Fitting an antibody to a charged surface on a TonB family protein

A protein surface that mixes long, positively charged side chains with small hydrocarbon ones poses an awkward problem: a binder must displace water from the oily parts without stranding the charges beside them. The target here, a TonB family protein from Massilia (possibly a single domain of it), presented such a surface across its strands and adjoining loops. No binding was measured, and every structure and outcome below came from computation.

Target sequence: MRHFLSTACLLMLAQPAPAQDAIPARIRASVVAGSCPAPQWPGTGMRIESLDTFKIALVIAPDGRVLKARVEQSGGGRPWDEAVIKALSACRFLPGRRGGKPVQDIIKMQYVWTLD

Starting antibody Fv: VH: EVKLVESGGGLVKLGGSLKLSCAASGFDFDEYAMSWVRQTPEKRLELVAAINEFGDKIYYPDTVKGLFTISRDNAKNTLYLQMSRLKSEDTALYYCTRDQVGGFDGTDFAYWGQGTSVTVSS VL: DIVLTQSTSSLSASLGDRVTITCRASQDINKYLSWYQQRPDGTVKLLIYYASYLQSGVPSRFSGSGSGTDYSLTITNLEQEDIATYFCQQHDDSSPSTFGGGTKLEIK

The predicted pose of the binder on its target:
Amino acid sequence: MRHFLSTACLLMLAQPAPAQDAIPARIRASVVAGSCPAPQWPGTGMRIESLDTFKIALVIAPDGRVLKARVEQSGGGRPWDEAVIKALSACRFLPGRRGGKPVQDIIKMQYVWTLD
Amino acid sequence: EVKLVESGGGLVKLGGSLKLSCAASGFDFDEYAMSWVRQTPEKRLELVAAINEFGDKIYYPDTVKGLFTISRDNAKNTLYLQMSRLKSEDTALYYCTRDQVGGFDGTDFAYWGQGTSVTVSS
Amino acid sequence: DIVLTQSTSSLSASLGDRVTITCRASQDINKYLSWYQQRPDGTVKLLIYYASYLQSGVPSRFSGSGSGTDYSLTITNLEQEDIATYFCQQHDDSSPSTFGGGTKLEIK
């Protein structure tokens, strides 16, 4: 059975794989520099010996709103993670774009909370 | 254009095994979470597995945990579903789906393949 | 698990009509609700996410609304291509993602 080998089939395969720009241009969501407030210390007199780097993923709507946040790496456990999320969610964001149109995108952010 | 093509479905006996594949193109595969969603003969939709873009975070509902294994090969732009000890209730049309964003298991199923049919018979 | 109820399983309408399909969640899902269109040939497309955001490439005659437990999909100016089954889906973090039972839309 093996009629795949016609010269016409070869010519079709020689075309750049659908030069039809298979992947539209992508611009990732970004944060506006200087727009992020500092996180607030959890307000209960809580003490912690050290904090690690916080890694937070934020889903950014086409209009720049934060739709969802998830902790990818906890920096100090729930009260501190929530404070960092609250601060990062208050930043100003530019949405991602695909083919010039704003689209939903994810931005992954790191935060180092300095204790000095 | 985003394209997802499932394969590997078919007729399988009760208690058997089957491995589904999903060939992906038209996007940067390693940037997106992927999922398998099935549609039962009663037309109900069910998430059966999800995997993040890195392959290191995976979700299964209790109904298939320990029986199904999702995996991905980012070098081959391919998603897999290994199914074991198949039961009659696993008869369904299995769709490969791409999430809207990466790293959020079971969020929005933004793009769907055509589905591959699995029939489990006694 | 969060149960999504689409109380109408089948719905008939005429071309040009406005139709509304509802979805009720068993608990607050914080607008983490999406709508999907499954055409008779089995093709599935995302229409609406986060209750009211229109997916790219979806005609503006589709819209979504709601909050809390009550959500709806509205189609205006109904066209032949809109013959399909419509599913809601939630992905609130408190529960695994689940789907409604579907609403089949037919043209008279």

Residues are numbered sequentially along each chain, rather than by an antibody convention. In the starting model, VH CDR-H1 faced target R26 and R98, CDR-H3 lay across the strands near target V59 and I106, VL CDR-L2 covered target A61 to L67, and CDR-L3 met target K68 and R70. Each mutant was made from the running best and compared with it.

Once VH T107R, VL H91Y and VL D93N were introduced, the antibody became a weaker binder in the prediction. In CDR-L3, H91 had hydrogen-bonded to target K68, whereas tyrosine only grazed it. D93 had formed salt bridges with target K68 and R70, while neutral asparagine kept just a hydrogen bond to K68. VH position 107 made no lasting contact either way. Weaker polar pairing was the likely cost, though no single substitution could be blamed. The starting design remained the running best.

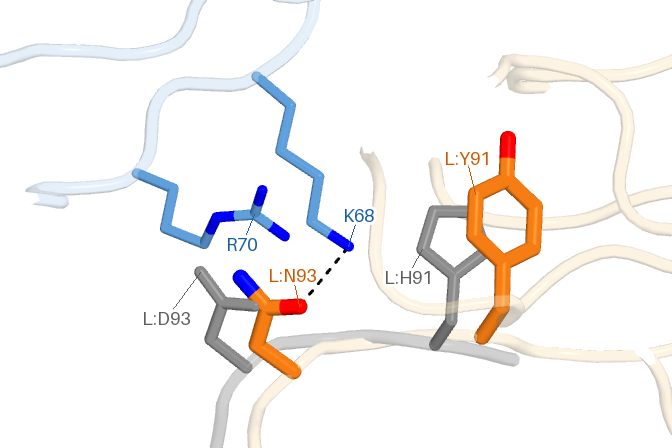
VL D93N and H91Y are shown beside target K68 and R70, with old side chains in gray, new ones in orange and target residues in blue. Dashes in these pictures mark polar contacts in a single prediction; the text follows the consensus of the predictions, so the two can differ.

Predicted binding after VH F27Y, D105S and D108E was better than that of the running best. In CDR-H3, D108 had only brushed target Q104, and glutamate, one methylene longer, formed a hydrogen bond to it. S105 gave up the aspartate's faint contact with target R70, and position 27 in CDR-H1 still just skimmed target I23. The extra reach was a plausible explanation, but it was not tested alone. All three substitutions were carried forward.

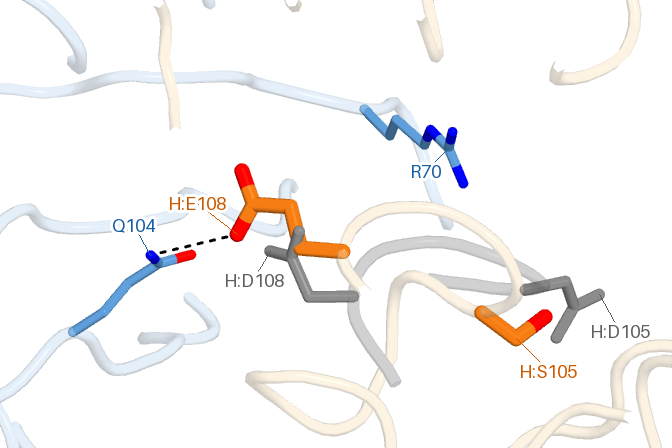
VH D105S and D108E are shown with target R70 and Q104.

With VL D93Y, the predicted result was a large loss of binding. Tyrosine rested against target R70, but the salt bridges to K68 and R70 were gone. An aromatic ring can lie favorably along an arginine, yet here that apparently could not replace a negative charge shared between two cations.

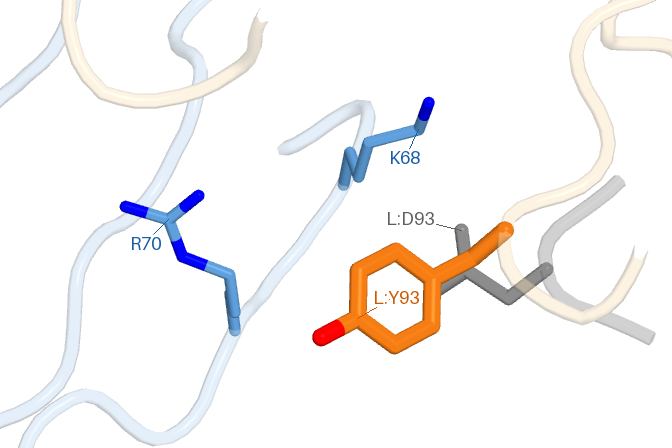
VL D93Y is shown with target K68 and R70.

The VL D93V mutant was classed as strongly affinity-reducing in the model. Valine made only a glancing contact with target K68 and offered neither it nor R70 a polar partner. Since a small side chain and a large one both fared badly, the missing charge seemed to matter more than size. VL D93 stayed.

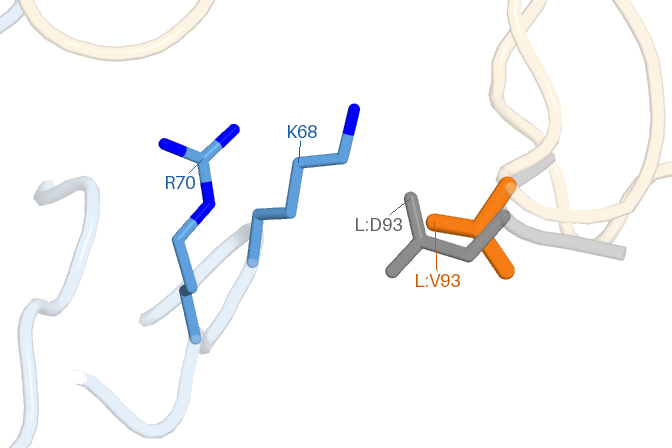
VL D93V is shown with target K68 and R70.

Computed affinity following VH E31Y turned out much lower. This CDR-H1 glutamate had formed a salt bridge with target R26, whereas tyrosine merely brushed target R28. The antibody's own VH R98 also ended up near target R98, setting like charges together. This arginine-rich region appeared to need an acidic partner, and E31 was retained.

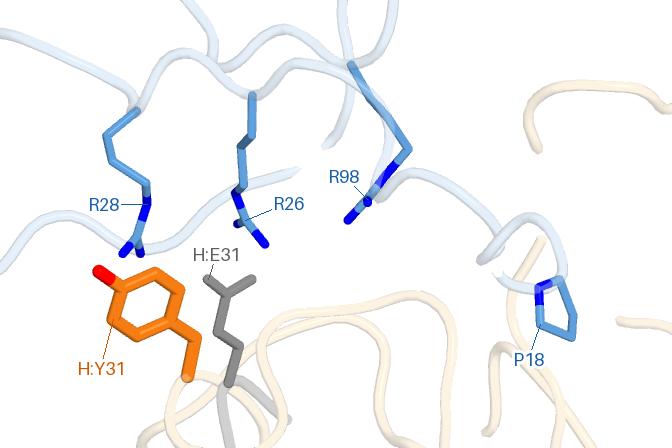
VH E31Y is shown with target R26, R28 and R98.

Once VH D28E, Q100R and F104W were introduced, the antibody was predicted to be a far weaker binder. D28 had lightly touched target I23, Q100 had lain against target Q104, and F104 had nestled among target A57, V59, K68, A69, R70 and I106. The mutant could not be placed reliably, so its contacts explained nothing. A bulkier ring might have crowded the site, or the added cation might have been repelled. The running best stood.

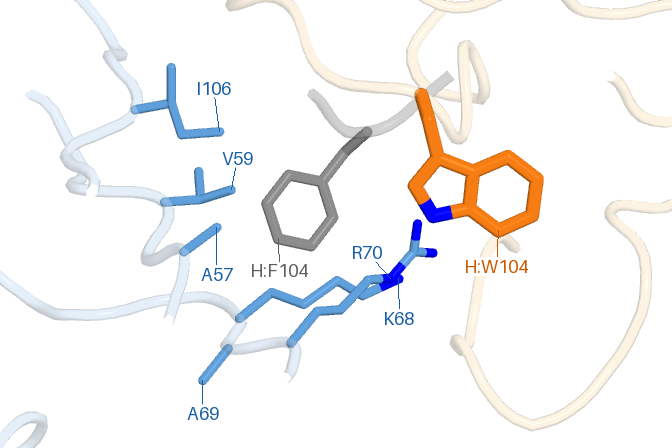
VH F104W is shown with target A57, V59, K68, A69, R70 and I106, with the mutant laid onto the earlier design's pose.

Modelled binding after VH F54Y, VH E108W and VL D93Q was far worse than that of the running best. Some contacts looked attractive: Y54 in CDR-H2 turned a faint touch on target K108 into a hydrogen bond, W108 kept a hydrogen bond to target Q104 while covering target V59 and L67, and VH D28 and E31 gained salt bridges. However, VL Q93 traded its predecessor's salt bridges for contact with target K68 and a hydrogen bond to the target A69 backbone. VH Y32 and V101 also lost contacts, and VH E53 approached the like-charged target E72. The result fitted the earlier losses at VL 93, without isolating that cause, and nothing was kept.

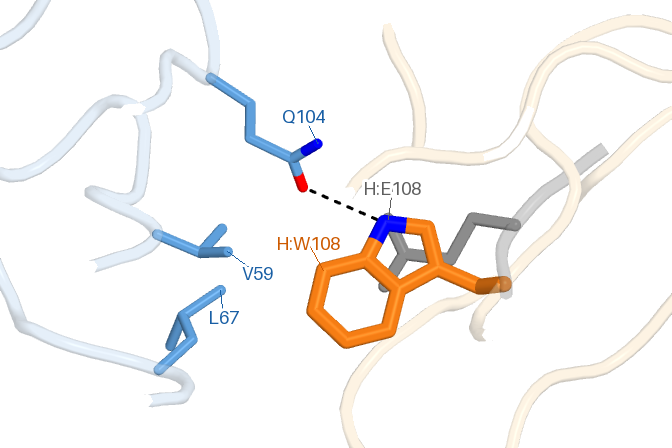
VH E108W is shown with target V59, L67 and Q104.

With VL Y53L, the expected result was a loss of binding. This CDR-L2 tyrosine had spread over target A61, P62, D63 and L67 and hydrogen-bonded to target D63 and R65. Leucine kept only the L67 contact. The loop seemed to suit a broad ring with a polar tip, so tyrosine stayed.

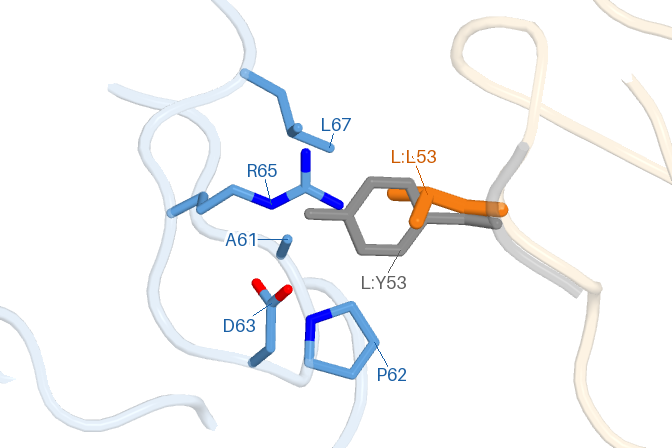
VL Y53L is shown with target A61, P62, D63, R65 and L67.

The mutant combining VH G102D, VH F104D and VL H91E was predicted to be strongly affinity-reducing, and was set aside. It gave no dependable complex to inspect. Previously, G102 had skimmed target I106, F104 had covered the strands, and H91 had hydrogen-bonded to target K68. Acids might seem natural against a basic target, but burying one against valine and isoleucine costs hydration without supplying a counter-charge, which may have contributed.

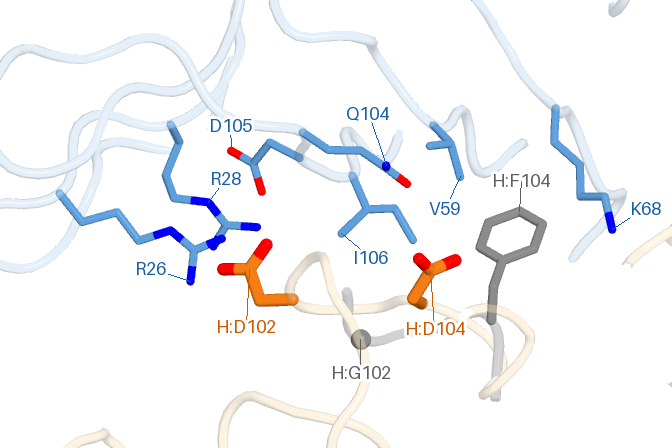
VH F104D and G102D are shown with target R26, V59, K68 and I106, with the mutant laid onto the earlier design's pose.

Predicted affinity following VH G102R, VH G103S and VL Y49P turned out much lower. Both glycines had lightly touched target I106, and the framework residue Y49 had leaned on target Q104. The new pose was too uncertain to interpret. Charge repulsion, a distorted CDR-H3 or a framework strand disrupted by proline were all possible, and the running best was unchanged.

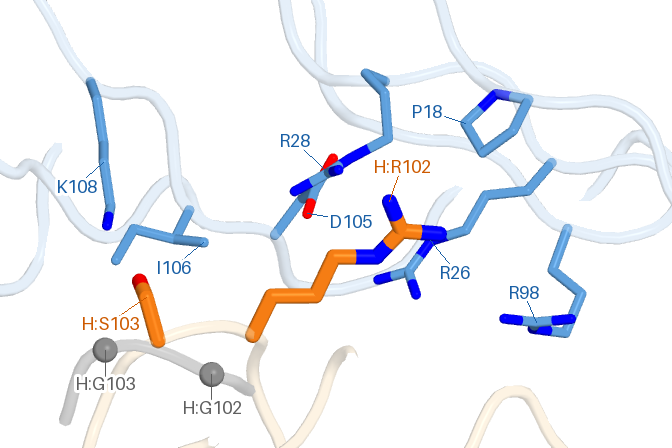
VH G103S and G102R are shown with target R26, R28, R98 and I106, with the mutant laid onto the earlier design's pose.

Once VH F104V was introduced, the antibody became a weaker binder in the model. Of the broad patch that phenylalanine had covered, including target A57, V59 and I106, valine reached only R70. Being hydrophobic was apparently insufficient without the ring's size, and F104 was retained.

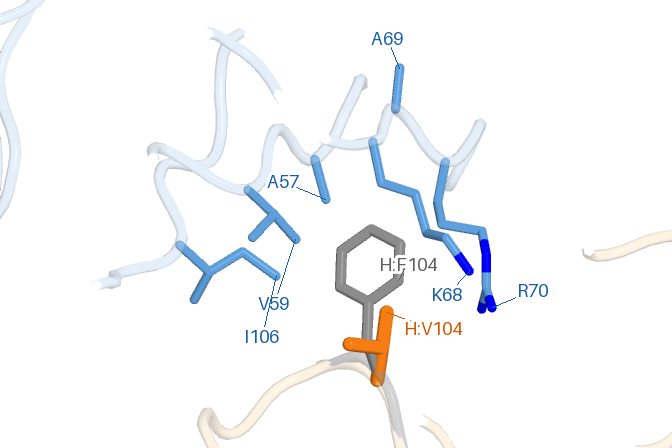
VH F104V is shown with target A57, V59, K68, A69, R70 and I106.

Predicted binding after VH G102P was far better than that of the running best. Where glycine had grazed target I106, proline sat against target R26. VH V101 now reached target V59 and VH S105 gained a backbone hydrogen bond to target R70, although VH F104 lost touch with target A69. Proline restricts the backbone, so it may have held CDR-H3 in a shape that fitted the site. This mutant became the running best.

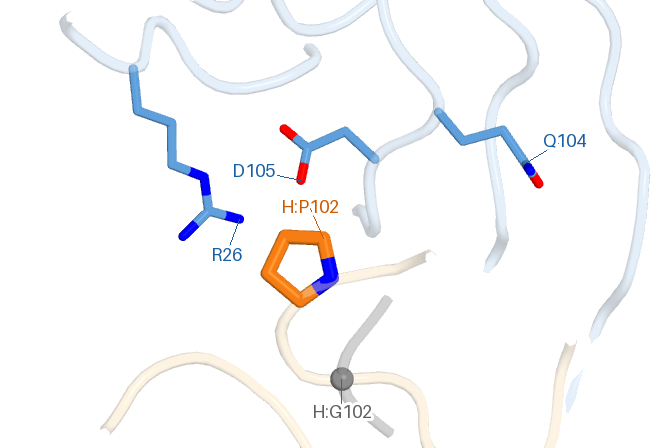
VH G102P is shown with target R26, Q104 and D105.

With VH Y32R, the computed result was a large loss of binding. The CDR-H1 tyrosine had hydrogen-bonded to target R98, whereas arginine put a positive charge beside both target R26 and R98. VH E31 lost a salt bridge to target R98, and VH P102 shifted from target R26 to I106. Repulsion probably unsettled this whole corner, so Y32 stayed.

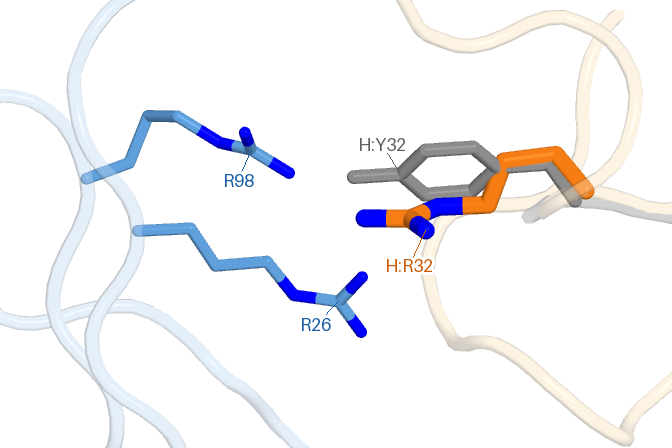
VH Y32R is shown with target R26 and R98.

The VH Y27N, P102V and F104Y mutant was classed as strongly affinity-reducing in the prediction. N27 settled more closely against target I23, and V102 touched target R28 as well as R26. Y104 gained a hydrogen bond to target R70 but lost target A57 and K68, while VH E31, Q100 and V101 each lost a contact. Removing proline's constraint or adding a hydroxyl could have shifted the loop, but these effects were not separated. None was carried forward.

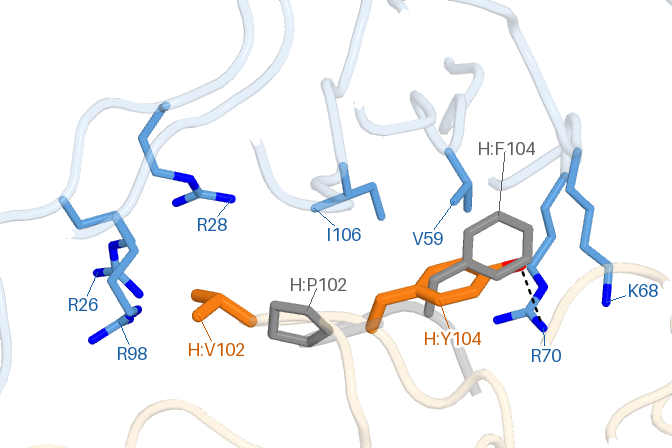
VH F104Y and P102V are shown with target R26, R28, V59, K68, R70 and I106.

The best design overall carried VH F27Y, G102P, D105S and D108E with an unchanged VL. It was predicted to bind far better than the start, with a confidently modelled interface.

Final sequence: VH: EVKLVESGGGLVKLGGSLKLSCAASGYDFDEYAMSWVRQTPEKRLELVAAINEFGDKIYYPDTVKGLFTISRDNAKNTLYLQMSRLKSEDTALYYCTRDQVPGFSGTEFAYWGQGTSVTVSS VL: DIVLTQSTSSLSASLGDRVTITCRASQDINKYLSWYQQRPDGTVKLLIYYASYLQSGVPSRFSGSGSGTDYSLTITNLEQEDIATYFCQQHDDSSPSTFGGGTKLEIK

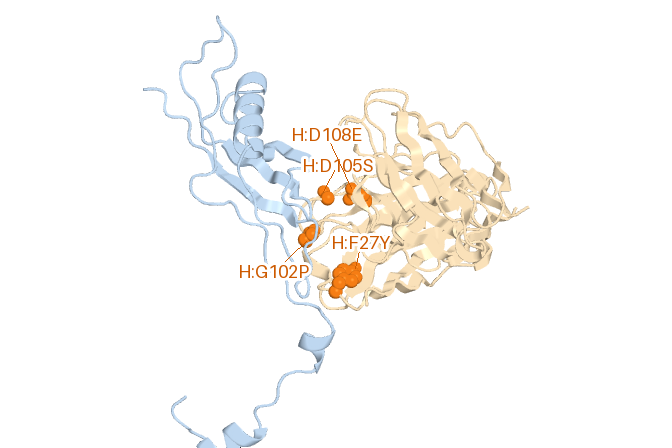
The whole final complex is shown with the target in pale blue, the binder in pale orange and side chains that differ from the start as orange spheres.

Against this target, the predictions favored acids placed directly opposite the cations: VL D93 at target K68 and R70, and VH E31 at target R26 and R98, with tyrosine at neighboring VH 32. The strand surface around target V59 and I106 suited phenylalanine at VH 104, flanked by V101 and a rigid proline at VH 102. The target loop around P62 and D63 suited tyrosine at VL 53. VH E108 and VL H91 supplied hydrogen bonds to target Q104 and K68, though neither was tested alone. The predictions disfavored neutralizing the paired acids, adding positive charge beside the target's arginines, and trading the contacting rings for smaller aliphatic side chains.